Sixteen Rounds of Change in a Minibinder Against a Tail Fiber Assembly Protein

The target is a tail fiber assembly protein from Pantoea, and the binder is a 77-residue minibinder.

Target sequence: MKIYYSLNSQGFYPEEMFDDYKAAGSLPDDLNEISQKKYEAFFNPPEGYGAVFDEKGPRITKLPGIDHIAVAENQRQIRLAEIGPATSTLQTKLLMGRKLTAEESSKLNSWMDYSDQLNELDISGAPEISWPDKPQEKSPH

Starting binder sequence: SSEEEREELREFFREEVREFLEEFREEEGRVLNENQLRRFLEEFLFSLDPEARRLFLALFPTPADYRYFMREVREEQ

This is the structural model for those sequences.
Amino acid sequence: MKIYYSLNSQGFYPEEMFDDYKAAGSLPDDLNEISQKKYEAFFNPPEGYGAVFDEKGPRITKLPGIDHIAVAENQRQIRLAEIGPATSTLQTKLLMGRKLTAEESSKLNSWMDYSDQLNELDISGAPEISWPDKPQEKSPH
Amino acid sequence: SSEEEREELREFFREEVREFLEEFREEEGRVLNENQLRRFLEEFLFSLDPEARRLFLALFPTPADYRYFMREVREEQ
């Protein structure tokens, strides 16, 4: 699907609707093609970026005053905070002196490996961060 | 076509947009910013068959026209 935009109207015009806009008399004469990748990014910008549609056209840009390291650190803390709830029952069993099954031990170790990966992750290259995948719900065994 | 017919179509589309917006809001649960409104309008336009779409665009030929219309529908919520 080809998408166009107009600087004059500050709007997007899918090629599939051109006949409809022509019939309404409102198809602009200043149409410019935008790639599908840029169009999708405009509506779902990466974290730390904002979408702008002004006299220079549609684009994404780094938000002014964004500390990308601080944003990445917050993202790390959010992921780390998921570990406690995901492992709380297993941790309680250990504190009470109960035995974990082999499956329960594997699950807990997977979450601990995830924690280590998060804590060791170098975020100095923010906002381009390769976040580790969360452990799967089931362990293969 | 008569002005009366245009007003009837306008009321029809007001109700269609209201119903579509209600479904959209239930999923989002919040007020839409300007770019989210652009996405909503695109999704709404694509949800219409081609003939209904042409009637809608004839009533609201410019972005300003349907932004104003969308604001009116939201305020009635």

The structures and the effects on binding described here are all a model's reasoned estimates; none has been measured at the bench.

In the first round the starting design was the parent, the name used throughout for the best design so far. The change was Tyr66 to Gln, in the binder's helix 4. The result is a better predicted binder, and Gln66 was carried forward. The contacts do not explain the gain. Tyr66 had only grazed the target's Tyr21, and Gln66 does the same, while the neighboring Arg67 lost a modelled hydrogen bond to the backbone of the target's Gln10.

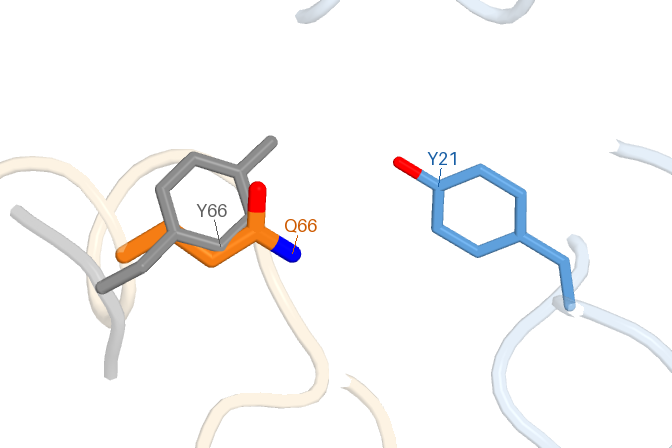
Tyr66 to Gln beside the target's Tyr21, with the old side chain in gray, the new one in orange and the target's residue in blue. Only one of the repeated predictions is pictured each time, with dashes for its possible hydrogen bonds; some don't hold up in repeat predictions, and the text doesn't count them.

The second round combined three changes: Arg39 to Thr and Phe46 to Ile in helix 2, and Arg54 to Lys in helix 3. The triple variant scores below the parent, which stayed in place. Thr39 still lay against the target's Phe43 and also reached Tyr39 and Phe42. Ile46 kept Met1 and Pro14 but lost Met17. Arg54 had paired its charge with the target's Asp20 and rested on Ala23, whereas Lys54 only skimmed Asp20. The weakened charge pairing is a likely cost, though the three changes cannot be separated.

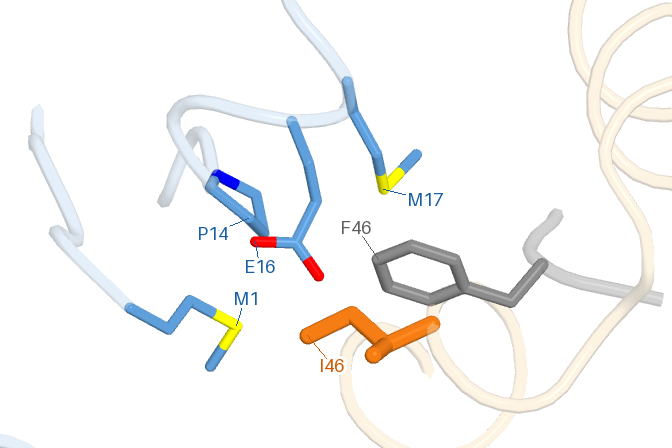
Phe46 to Ile, with the target's Met1, Pro14, Glu16 and Met17.

In the third round Glu42, in helix 2, became Trp. Predicted affinity falls a long way, and the parent kept Glu42. That residue had hydrogen-bonded to the target's Tyr39. For Trp42 the model offered no placement that could be trusted, so its contacts cannot be read. Trp is far larger than Glu, and may simply not have fitted here.

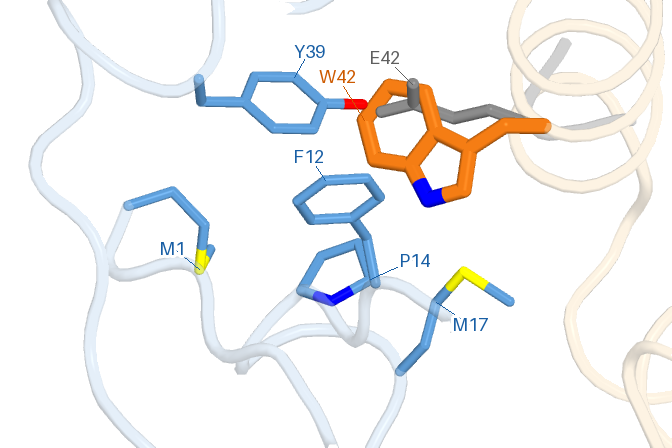
Glu42 to Trp, with the target's Met1, Phe12, Pro14, Met17 and Tyr39.

Round four changed Phe46 to Leu in helix 2, and Pro63 to Leu and Gln66 to Glu in helix 4. Together they make a poorer predicted binder, and none was kept. In the parent, Phe46 lay against the target's Met1, Pro14 and Met17, Pro63 sat on Ser9, Gly11 and Tyr13, and Gln66 brushed Tyr21. The variant's own interface was not predicted with confidence, so nothing shows which change did the harm.

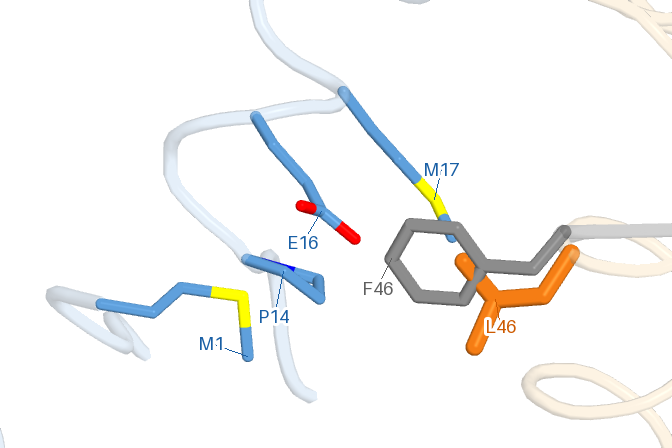
Phe46 to Leu, with the target's Met1, Pro14, Glu16 and Met17.

Round five tried Arg67 to His in helix 4. It scores level with the parent, which was retained. Arg67 was by now only glancing the target's Gln10, and His67 made no lasting contact at all, so little was at stake at the position itself. Elsewhere Gln66 gained a hydrogen bond to Tyr21, while Asn35 lost its contact with Phe42 and Arg38 its hydrogen bond to the backbone of Gln10. These shifts may roughly cancel.

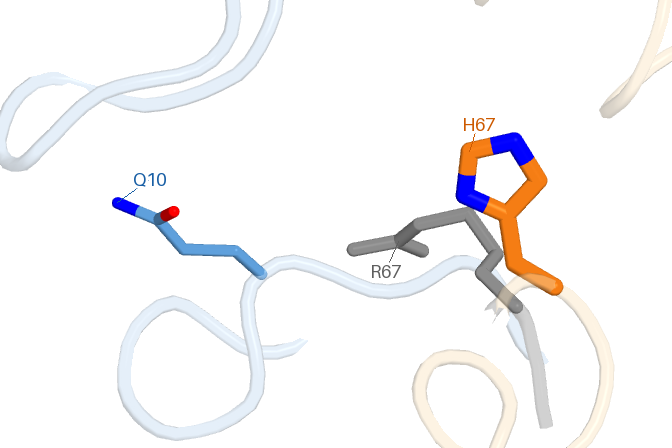
Arg67 to His near the target's Gln10.

The sixth round brought Glu42 to Asp and Leu45 to Tyr in helix 2, with Arg53 to Lys in helix 3. The combination scores far below the parent and was dropped. Glu42 had its hydrogen bond to the target's Tyr39, Leu45 lay on Met17, and Arg53 touched Met17 while forming a salt bridge with Asp20. The replacements could not be placed reliably. Tyr is bulkier and more polar than Leu, which may suit Met17 less well, but the blame cannot be divided.

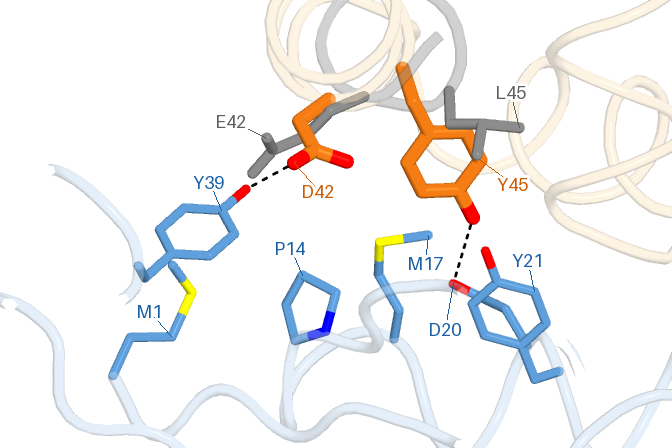
Glu42 to Asp and Leu45 to Tyr, with the target's Met1, Pro14, Met17, Asp20, Tyr21 and Tyr39.

Asn35 to Arg, in helix 2, was the only change of round seven. This is a much poorer predicted binder, and Asn35 remained. Asn35 had rested against the target's Phe42, and no believable position emerged for Arg35. A longer, charged side chain is probably harder to accommodate against that aromatic ring than a compact neutral one.

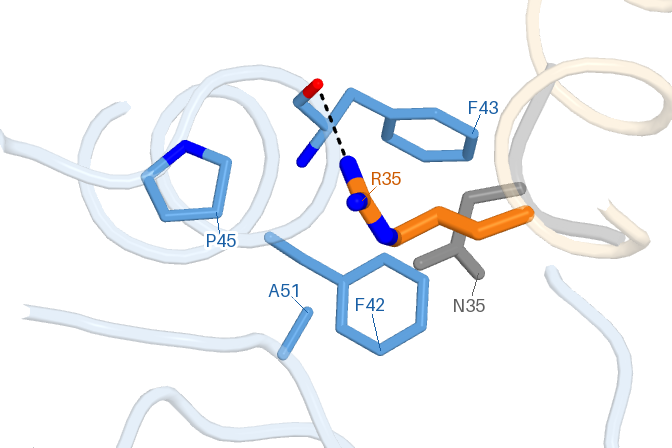
Asn35 to Arg, with the target's Phe42, Phe43, Pro45 and Ala51.

In round eight Arg39 became Ala and Leu45 became Met, both in helix 2, and Pro61 became Asn in the loop before helix 4. Predicted affinity drops sharply, so the parent was unchanged. Arg39 had covered the target's Phe43, Leu45 had lain on Met17, and Pro61 had been lightly in touch with Tyr21 and Ser26. Ala39 is too short to cover as much of Phe43 as Arg did, a plausible loss, but the variant's contacts were not dependable and the other two changes may matter as much.

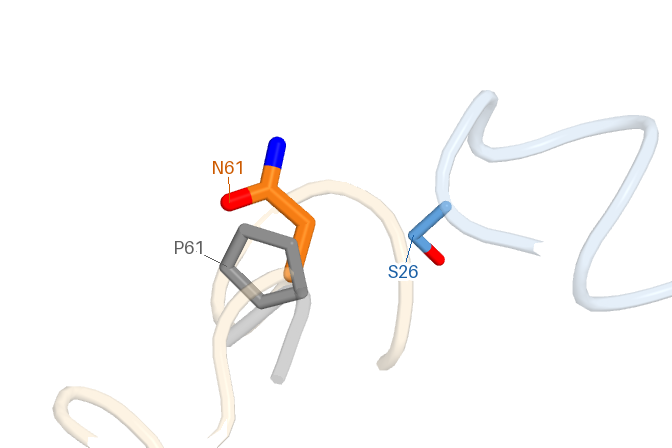
Pro61 to Asn beside the target's Ser26, with the variant laid onto the earlier design's pose.

Round nine replaced Leu57 with Val in helix 3. The variant scores far above the parent, and Val57 was carried forward. Both side chains sit against the target's Asp20 and Tyr21, so the direct contacts hardly account for so large a gain. Val is slightly smaller and may fit more neatly. Around it, Glu42 now also lay on Tyr39, Arg54 reached Asp19 and Gln66 hydrogen-bonded to Tyr21, while Asn35 let go of Phe42.

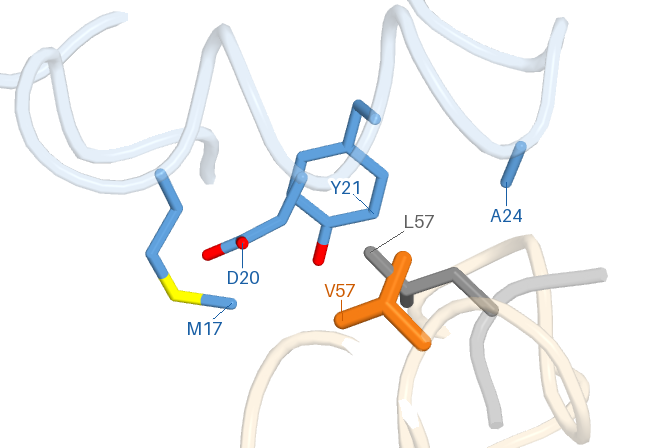
Leu57 to Val, with the target's Met17, Asp20, Tyr21 and Ala24.

Round ten changed Arg53 to Phe in helix 3. It is a poorer predicted binder, and Arg53 stayed. Phe53 lay on the target's Met17, Asp20 and Tyr21, more residues than Arg53 had lain against, but an uncharged ring cannot form the salt bridge that Arg53 made with Asp20. That loss probably outweighed the added surface. Leu45 also came away from Met17.

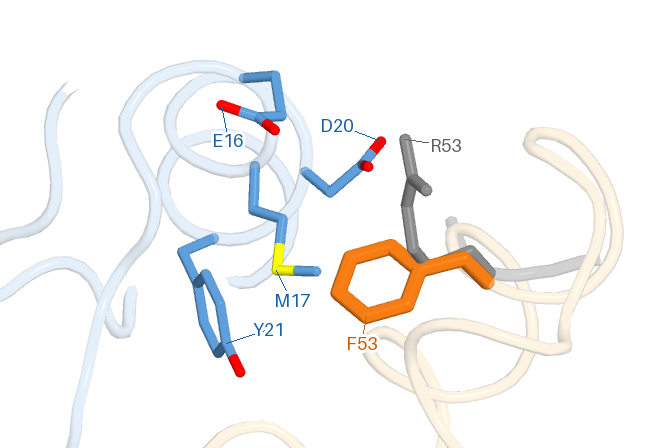
Arg53 to Phe, with the target's Glu16, Met17, Asp20 and Tyr21.

Glu42 to Leu was tested in round eleven. The variant scores below the parent and was set aside. Glu42 had both hydrogen-bonded to and lain against the target's Tyr39; Leu42 turned to Pro14 instead. Leu has no polar group with which to keep the hydrogen bond, a possible cost, though the contacts do not show that this alone lowered the prediction.

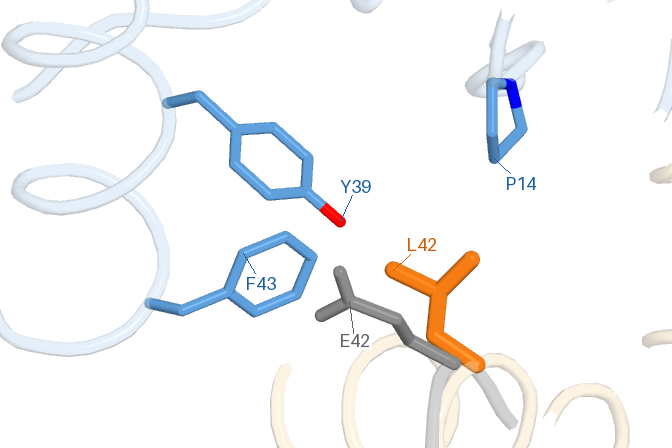
Glu42 to Leu, with the target's Pro14, Tyr39 and Phe43.

In round twelve Phe46 to Leu was tried by itself. Predicted affinity barely moves, and the parent kept Phe46. Leu46 held on to the target's Met1 and Met17 but lost Pro14. Leu is smaller than Phe yet still hydrophobic, which may be enough for this patch. Nearby, Arg53 gained a hydrogen bond to the backbone of Glu16.

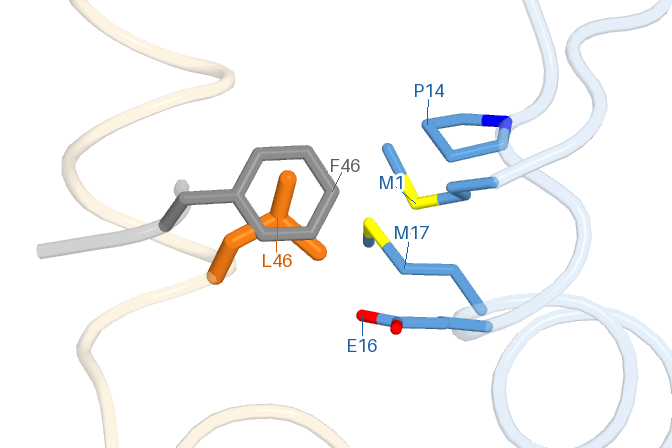
Phe46 to Leu, tested alone, with the target's Met1, Pro14, Glu16 and Met17.

Round thirteen joined Glu42 to Lys in helix 2, Val57 to Ala in helix 3 and Pro61 to Leu in the loop. The result is a far poorer predicted binder, and all three were discarded. Glu42 had its contacts with the target's Tyr39, Val57 lay on Asp20 and Tyr21, and the backbone of Pro61 hydrogen-bonded to Ser26. The new residues had no trustworthy placement. Ala is smaller than Val and would probably fill less of the space by Tyr21, but the share of each change is unknown.

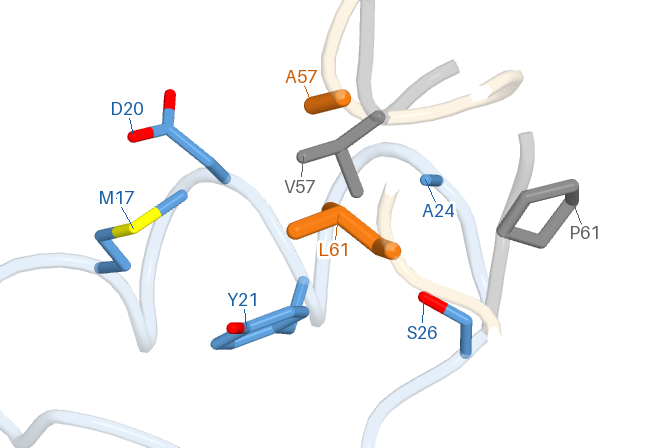
Val57 to Ala and Pro61 to Leu, with the target's Met17, Asp20, Tyr21, Ala24 and Ser26.

Three changes in helix 2 made up round fourteen: Arg38 to Glu, Glu42 to Ile and Phe46 to Leu. Together they give a better predicted binder, and all three were carried forward. Arg38 had lain across the target's Phe42, Phe43 and Phe53; Glu38 merely grazed Gly11 and Phe12. Ile42 gave up the hydrogen bond to Tyr39 for light contact with Phe12, Pro14 and Tyr39. Leu46 kept Met1, Pro14 and Met17. Meanwhile Asn35 settled on Phe42 and Phe43, and Gln36 hydrogen-bonded to the backbone of Phe43. Perhaps the exchange at 38 made room for these neighbors. Since Leu46 alone had changed little, the gain probably owes more to the other two changes or to the combination.

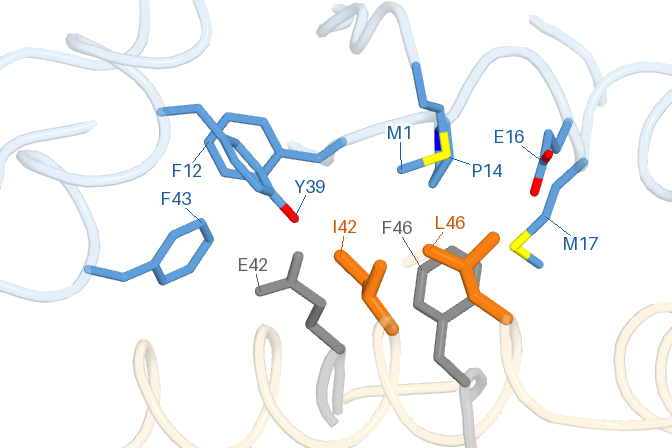
Phe46 to Leu and Glu42 to Ile, with the target's Met1, Phe12, Pro14, Glu16, Met17, Tyr39 and Phe43.

Round fifteen returned to helix 4 with Arg67 to Glu. Predicted affinity falls steeply, and Arg67 was retained. In this parent Arg67 hydrogen-bonded to the backbone of the target's Gln10, and no reliable contacts were found for Glu67. Glu is shorter and carries the opposite charge, so it probably cannot stand in for Arg here.

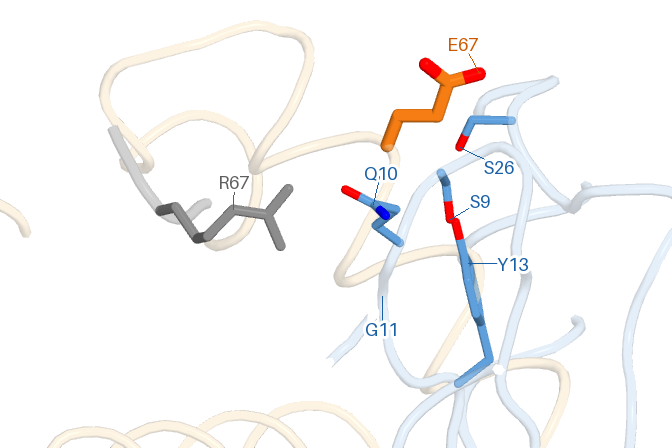
Arg67 to Glu, with the target's Ser9, Gln10, Gly11, Tyr13 and Ser26, and the variant laid onto the earlier design's pose.

Round sixteen combined Asn35 to Lys and Ile42 to Gln in helix 2 with Arg54 to Gly in helix 3. The variant is a poorer predicted binder than the parent, which stood. Lys35 kept the target's Phe42 and Phe43 and added Ala51, and Gln42 gained a hydrogen bond to the backbone of Phe12. Against that, Gly54 has no side chain with which to keep the salt bridge to Asp20, a likely reason for the fall, though the changes were not tested apart.

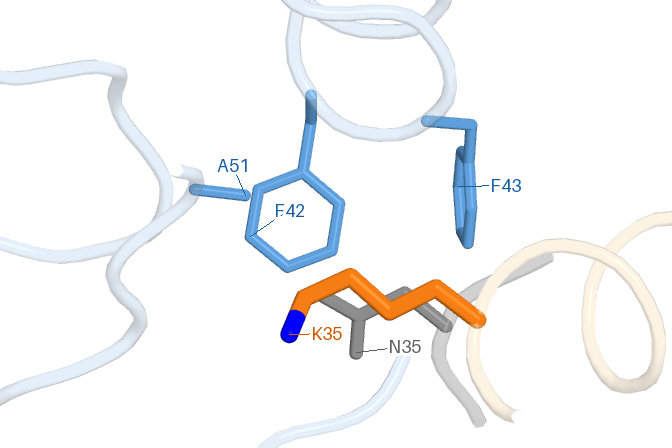
Asn35 to Lys, with the target's Phe42, Phe43 and Ala51.

The best design overall is therefore the one from round fourteen, a far better predicted binder than the start. It carries Glu38, Ile42, Leu46, Val57 and Gln66.

Final binder sequence: SSEEEREELREFFREEVREFLEEFREEEGRVLNENQLERFLIEFLLSLDPEARRLFVALFPTPADQRYFMREVREEQ

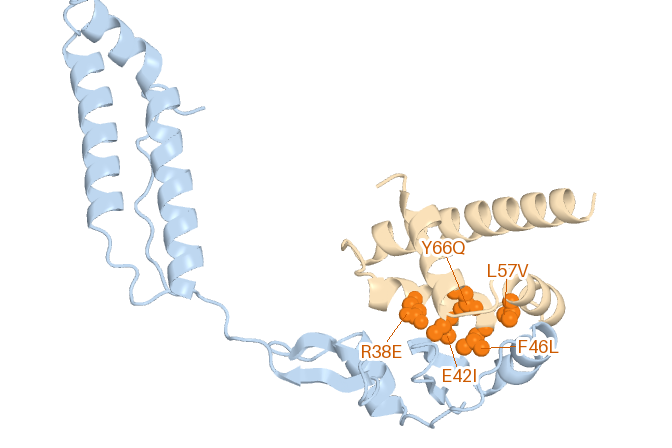
The whole final complex, with the target in pale blue, the binder in pale orange, and the side chains that differ from the start as orange spheres.

What the predictions favor is a binder that meets the target's acidic and hydrophobic features with different kinds of side chain. Facing Asp20, position 53 favors Arg: Phe alone scored lower, and Lys did so in company. Arg is also the safer choice at 54, where Lys and Gly appeared only in weaker combinations. Beside them, 57 favors Val over Leu, and Ala looks doubtful. Against Met1, Pro14 and Met17, position 46 wants a hydrophobic side chain, with Leu and Phe about equal, and Leu45 is best left alone, since Tyr and Met came only with poorer sets. Near Phe42 and Phe43, position 35 favors compact, neutral Asn over Arg, and probably over Lys. Arg39 also seems worth keeping. At 42, Trp and Leu each scored lower alone, while Ile succeeded only alongside Glu38 and Leu46, so its own worth is unproven. In the loop and helix 4, Pro61 and Pro63 are prudent to keep, Gln66 is preferred to Tyr, and Arg67 should not become Glu, although His was tolerated in an earlier parent. Above all, the predictions warn against giving up the positive charges that face Asp20, and against forcing large or charged side chains into the helix 2 surface without testing them singly.